# Shaping a nanobody against acylphosphatase

A tyrosine near the end of a helix is the landmark of this site on acylphosphatase. The nanobody's CDR3 loop meets it with both backbone and side chain, while also running along a neighbouring strand of the target.

Target sequence: MNTYKLIVTGRVQKVGYRRFVIEMAETLGYRGYVKNTTDGNVEVVINASYEEDLEFFISKLYDGSMFSHVEDVTCQKIDSCIFRSFEKRS

Starting nanobody: ELQLVESGGGLVQAGGSLTVSCAASGRTISNLFMGWSRQAPGKERELVAGISSGGRTNYADSVKGRFTISRDNAKNTLYLQMNSLKPEDTAMYYCAALNMRPISSNVYYFTLYWGQGTQVTVSG

The tyrosine is target Tyr62. Its helix also presents Phe56, Ile58 and the acidic Glu51, Glu52, Asp53 and Glu55, while the target strand contributes Glu71 to Lys77. Numbering is sequential along each chain and follows no antibody scheme.

All structures and binding effects here are computed estimates that experiments would have to confirm. Each variant edits the binder and is compared with the baseline, the best design so far.

## The helix face and the strand edge

The first variant combines Gly54→Lys in CDR2 with Leu98→Trp in CDR3. The glycine backbone hydrogen-bonds to target Glu52, and the leucine rests against target Glu55 and Ile58. Think of this pair as a large downgrade to predicted binding. Lys54 touches target Glu52 without the hydrogen bond, and binder Ser52 loses its own bond to that residue. Trp98 shifts to target Ser59 and Tyr62, perhaps because it is too bulky for the leucine's place.

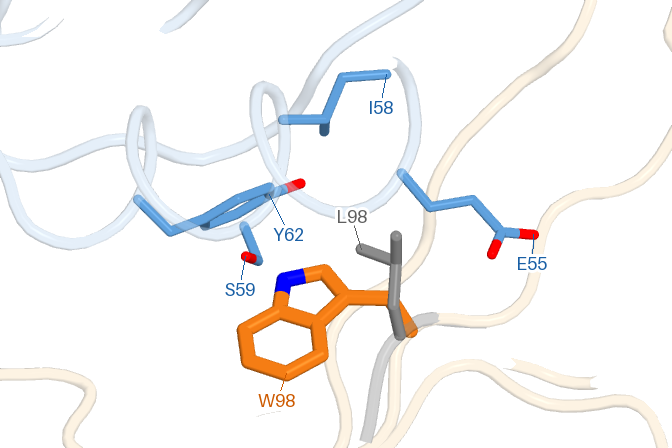
Leu98→Trp, with the old side chain gray, the new one orange, and target Glu55, Ile58, Ser59 and Tyr62 blue. These views use one predicted model apiece and draw its polar contacts as dashes; the text goes by what most predictions agree on, which may be fewer bonds.

Next come Gly54→Leu, again beside target Glu52, and Tyr108→Thr, where the CDR3 backbone pairs with that of target Cys75. The computed verdict is a gain, and both edits enter the baseline. Leu54 trades the hydrogen bond for packing against target Glu52, while Thr108 keeps the backbone pairing. Binder Leu112 adds contact with target Ser59 and a backbone hydrogen bond to target Tyr62. Threonine's preference for strands may help, though either edit could be responsible.

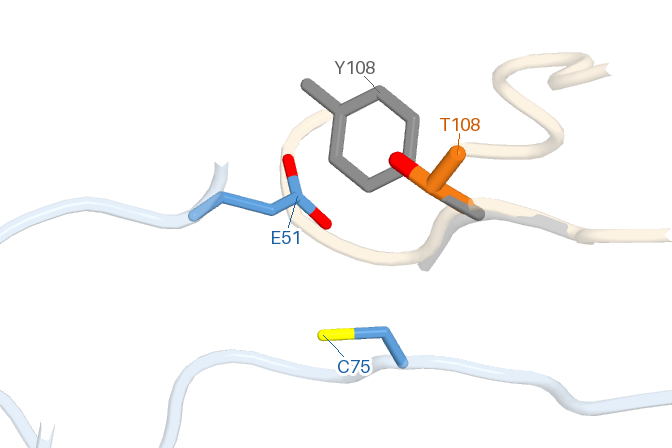
Tyr108→Thr beside target Glu51 and Cys75.

Ser53→Lys replaces a CDR2 residue hydrogen-bonded to target Glu55, and Leu112→Tyr replaces the CDR3 leucine on target Ser59 and Tyr62. If both are applied, binding is expected to go down. Lys53 finds no lasting partner, and Tyr112 keeps the packing but drops the backbone bond. A positive charge near an acidic helix probably offers little unless it reaches a carboxylate.

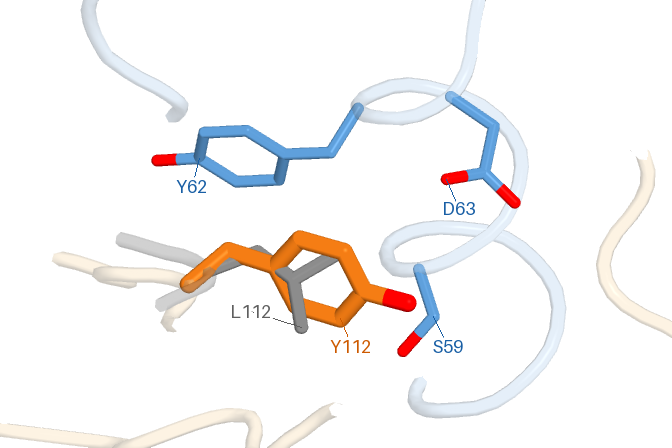
Leu112→Tyr beside target Ser59, Tyr62 and Asp63.

## Between helix and strand

Val107→Ile and Phe110→Tyr both lie in CDR3. The valine touches target Gln76, and the phenylalanine sits among target Glu51, Ile58, Val73 and Cys75. Against the baseline, the predicted outcome is a gain, so both edits are carried forward. Ile107 still touches target Gln76. Tyr110 preserves the ring's contacts and adds a hydrogen bond to target Glu51, although binder Leu112 loses its backbone bond. Tyrosine plausibly suits a nonpolar patch with an acid at its edge.

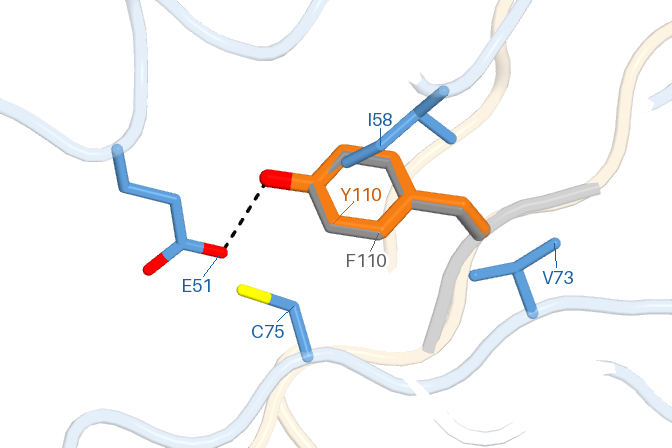
Phe110→Tyr among target Glu51, Ile58, Val73 and Cys75.

Tyr110→His changes that same residue, alongside Gly50→Ser at a CDR2 position that only grazes target Phe56. Think of these edits as a major downgrade in modelled binding. Ser50 stays marginal. His110 keeps its backbone bonds, but its side chain retains only target Ile58, and binder Glu44 lets go of target Ser65 and Met66. The smaller, more polar ring probably spans the patch poorly.

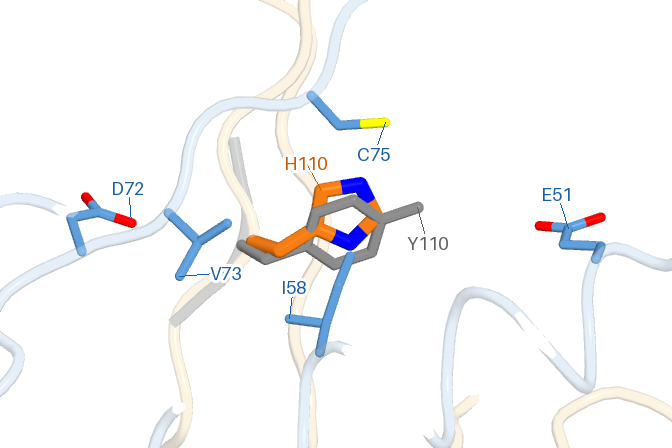
Tyr110→His among target Glu51, Ile58, Val73 and Cys75.

Asn58→Tyr enlarges a CDR2 residue lying on target Phe56, while Leu112→Met alters the contact with target Ser59 and Tyr62. The computed verdict is neutral, and the baseline stands. Tyr58 adds hydrogen bonds to target Glu52 and Asp53, and Met112 packs as leucine does. However, binder Tyr110 loses its bond to target Glu51, and binder Leu47 its bond to target Lys60, so gains and losses may cancel.

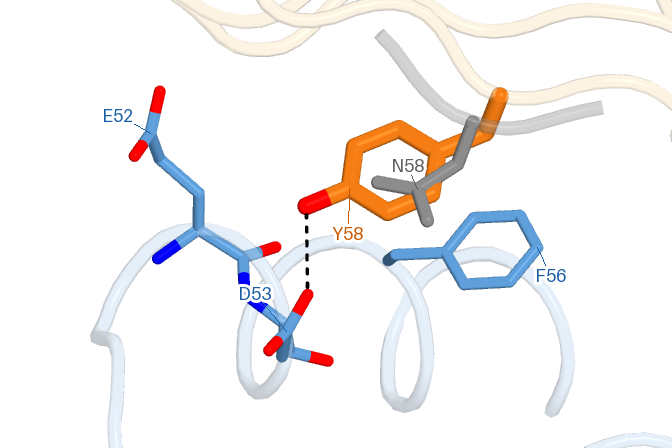
Asn58→Tyr beside target Glu52, Asp53 and Phe56.

Asn106→Ser changes a CDR3 residue whose backbone pairs with target Lys77, and Tyr110→Val removes the ring between helix and strand. With both applied, predicted binding falls steeply. Ser106 only skims the strand. Val110 holds its backbone bonds and target Ile58 but loses the other side-chain contacts, which suggests that it is too short.

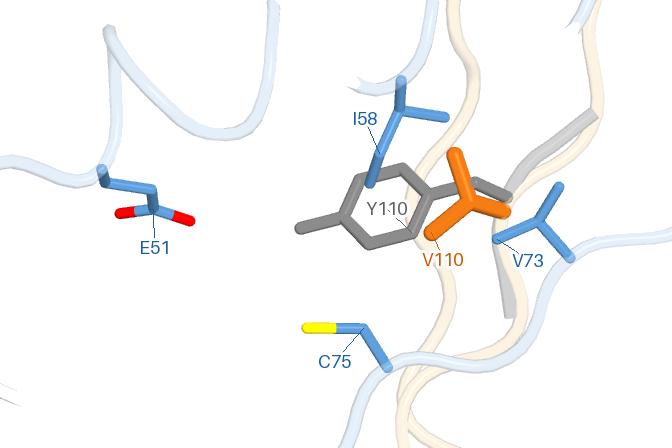
Tyr110→Val among target Glu51, Ile58, Val73 and Cys75.

Another variant pairs Tyr110→Met with Tyr109→Gln, whose original ring lies against target Asp72 and hydrogen-bonds to it. Relative to the baseline, the modelled outcome is a wash, and neither edit is kept. Gln109 preserves both interactions. Met110 reaches target Ile58 and Cys75 without bonding to target Glu51. Nonpolar reach from helix to strand may therefore matter more than a ring.

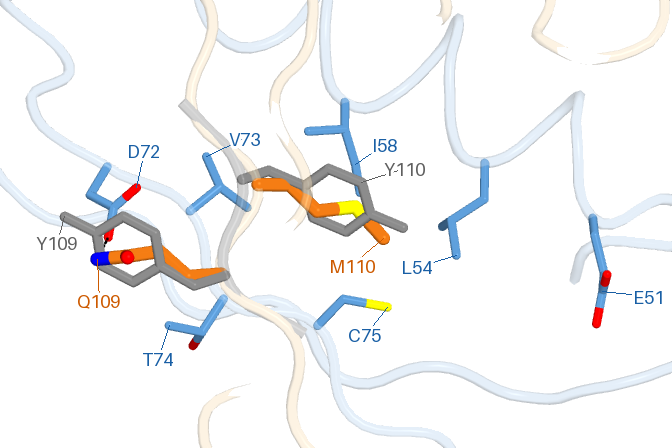
Tyr110→Met and Tyr109→Gln near target Glu51, Ile58, Asp72, Val73 and Cys75.

## The helix phenylalanine and the strand's side chains

Asn58→Leu sits against target Phe56, and Thr108→Met at the backbone pairing with target Cys75. Think of the combination as a predicted downgrade. Both positions keep their contacts, but binder Leu47, in the framework, loses its hold on target Phe56 and Ser59 and its bond to target Lys60. The cost may lie in that disturbance or in giving up a strand-favoring threonine.

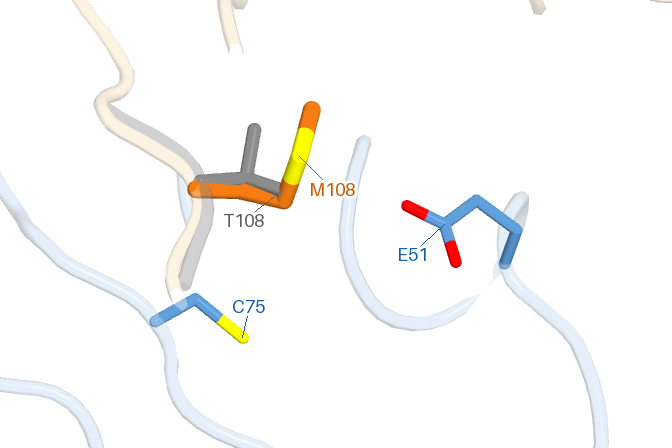
Thr108→Met beside target Glu51 and Cys75.

Asn58→Phe revisits the contact with target Phe56, together with Asn106→Asp at the backbone bond to target Lys77. The modelled verdict is neutral, leaving the baseline unchanged. Phe58 keeps the contact, while Asp106 loses the bond and only brushes the strand. That bond seems dispensable, which points toward Val110 as the main problem in the earlier Ser106 variant.

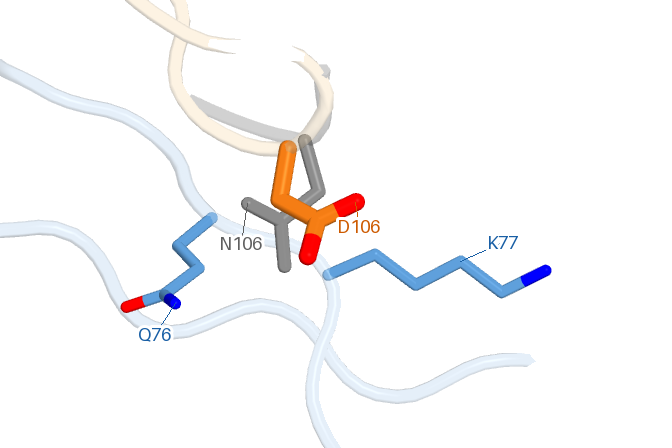
Asn106→Asp beside target Gln76 and Lys77.

Tyr110→Phe removes the hydroxyl that meets target Glu51, and Thr111→Leu changes a CDR3 neighbour in faint contact with target Tyr62, Glu71 and Asp72. If both are made, binding is predicted to drop sharply. Phe110 loses target Glu51, Leu111 remains peripheral, and binder Tyr109 loses its hydrogen bond to target Asp72. Since the Met110 variant manages without the hydroxyl, Leu111 may bear much of the blame, perhaps by unsettling the loop.

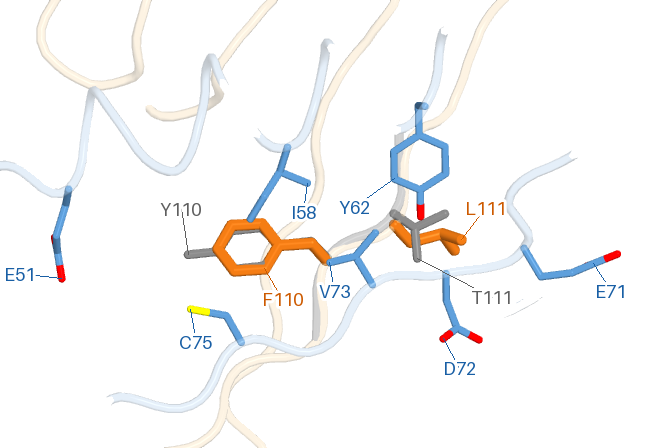
Tyr110→Phe and Thr111→Leu near target Glu51, Ile58, Tyr62, Glu71 and Asp72.

Ser52→Pro changes a CDR2 residue that now only grazes target Glu55, and Tyr109→Trp enlarges the ring on target Asp72. Compared with the baseline, the computed outcome is a wash, so neither is adopted. Pro52 stays at the fringe, and Trp109 reproduces the packing and hydrogen bond. The larger ring apparently finds nothing more to hold.

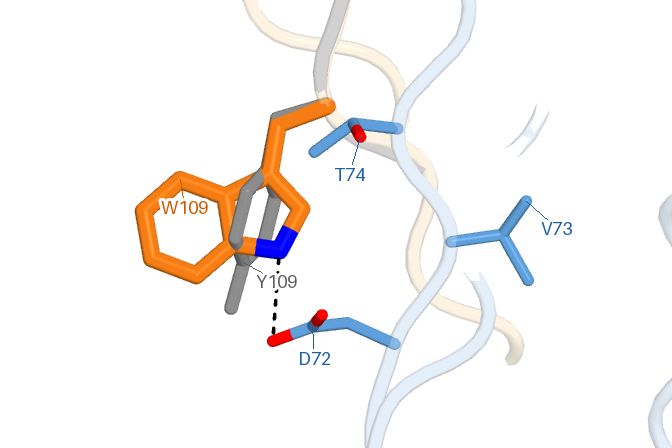
Tyr109→Trp beside target Asp72, Val73 and Thr74.

## The acidic borders of the site

Arg56→Val removes a CDR2 salt bridge to target Asp53, while Leu112→Phe changes the residue on target Ser59 and Tyr62. Think of this variant as a downgrade to expected binding. Val56 touches target Glu52 instead, and Phe112 keeps the leucine's partners. The lost charge pair is a likely cause, although both variants with a ring at binder position 112 fare worse.

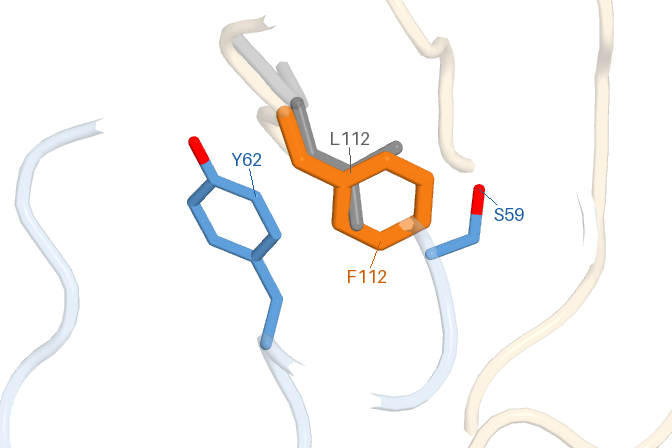
Leu112→Phe beside target Ser59 and Tyr62.

Ser53→Asp and Tyr59→Leu alter CDR2 residues that, in this baseline, scarcely reach target Glu55 and Phe56, respectively. The predicted verdict is neutral, and the baseline stays. Asp53 has no stable partner and Leu59 remains marginal. The added negative charge is probably tolerated because it stays clear of the acidic helix.

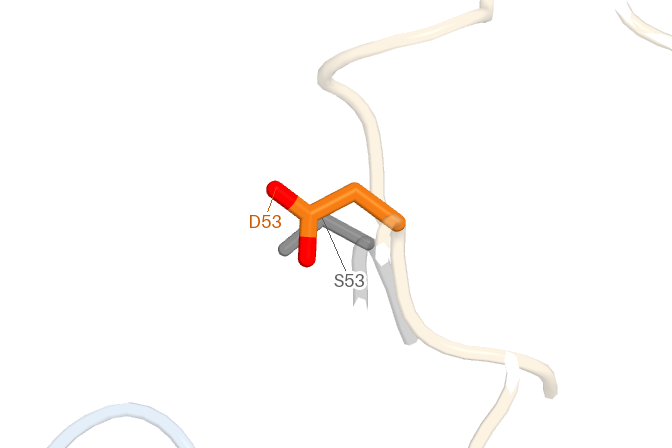
Ser53→Asp, with no target residue near enough to be drawn.

Ser53→Val changes the same outlying serine, and Tyr109→Arg replaces the ring hydrogen-bonded to target Asp72. With these edits, predicted binding goes up, and both join the baseline. Val53 makes no lasting contact, whereas Arg109 lies against target Asp72 and forms a salt bridge with it. Binder Ile107 also reaches target Thr74, though some packing elsewhere fades. Charge pairing is the likeliest explanation, since the variants with uncharged Gln109 or Trp109 only hold level.

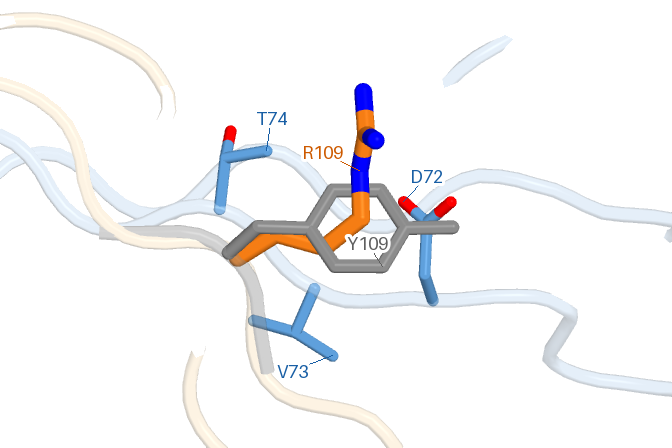
Tyr109→Arg beside target Asp72, Val73 and Thr74.

Asn58→His returns to target Phe56, while Asn106→Thr replaces a side chain now bonded to the backbone of target Lys77. Against the new baseline, the predicted outcome is a wash, and neither edit is retained. His58 keeps the contact, and Thr106 bonds to target Gln76 instead, apparently an even trade.

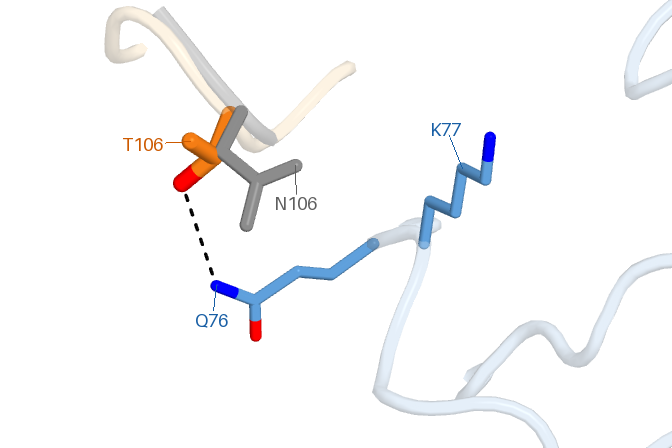
Asn106→Thr beside target Gln76 and Lys77.

Arg56→Ile replaces the salt-bridge partner of target Asp53, and Leu98→Lys puts a charge where leucine rests on target Glu55. Think of the pair as a severe downgrade in computed binding. Ile56 makes no steady contact, and binder Tyr110 loses its packing against target Glu51. Lys98 hydrogen-bonds to target Ser59 and the backbone of target Glu55, which probably cannot repay both the lost salt bridge and the partial burial of a charge.

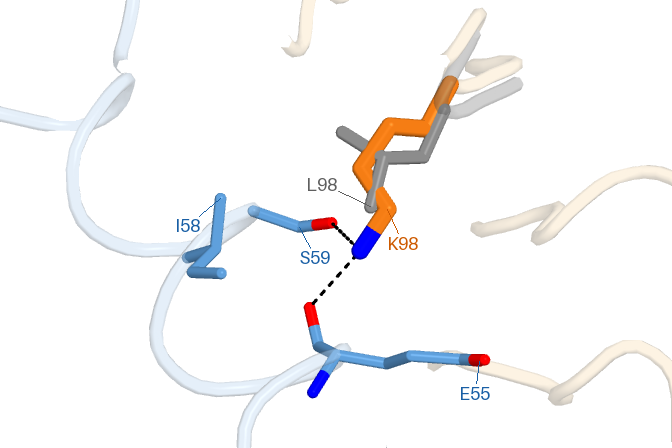
Leu98→Lys beside target Glu55, Ile58 and Ser59.

## The interface as a whole

The best design carries Ser53→Val, Gly54→Leu, Val107→Ile, Tyr108→Thr, Tyr109→Arg and Phe110→Tyr. It is predicted to bind far better than the starting nanobody, and its interface is modelled with confidence.

Final nanobody: ELQLVESGGGLVQAGGSLTVSCAASGRTISNLFMGWSRQAPGKERELVAGISVLGRTNYADSVKGRFTISRDNAKNTLYLQMNSLKPEDTAMYYCAALNMRPISSNITRYTLYWGQGTQVTVSG

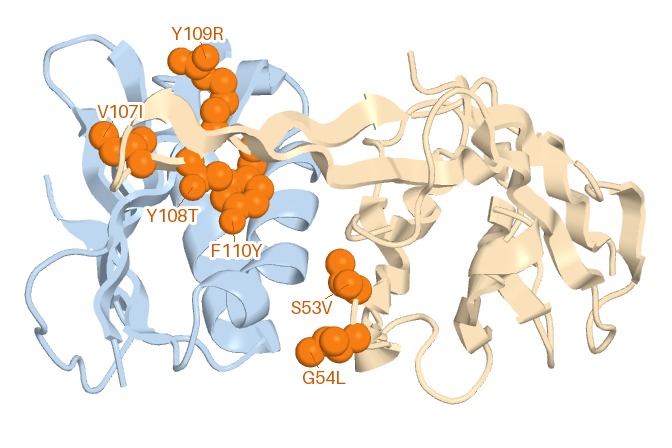
The final complex, with the target pale blue, the binder pale orange and the side chains that differ from the start as orange spheres.

Because the edits come in pairs, preferences at single positions remain inferences. The predictions favor a CDR3 whose backbone pairs with target Val73 and Cys75, with strand-friendly Ile107 and Thr108, and with Arg109 opposite target Asp72. Binder position 110 does best with a long, largely nonpolar side chain spanning target Ile58 and Cys75, and tyrosine also reaches target Glu51.

Along the helix, the predictions favor keeping binder Arg56 for target Asp53 and medium-sized nonpolar residues at binder positions 98 and 112. Binder Phe33, Glu44, Leu47 and Trp114 supply further contacts but are untested. Binder positions 53, 58 and 106 accept several side chains.

The predictions argue against histidine or valine at binder position 110, bulk or charge at 98, leucine at 111 and rings at 112. They also give little reward for new hydrogen bonds that come at the expense of existing contacts.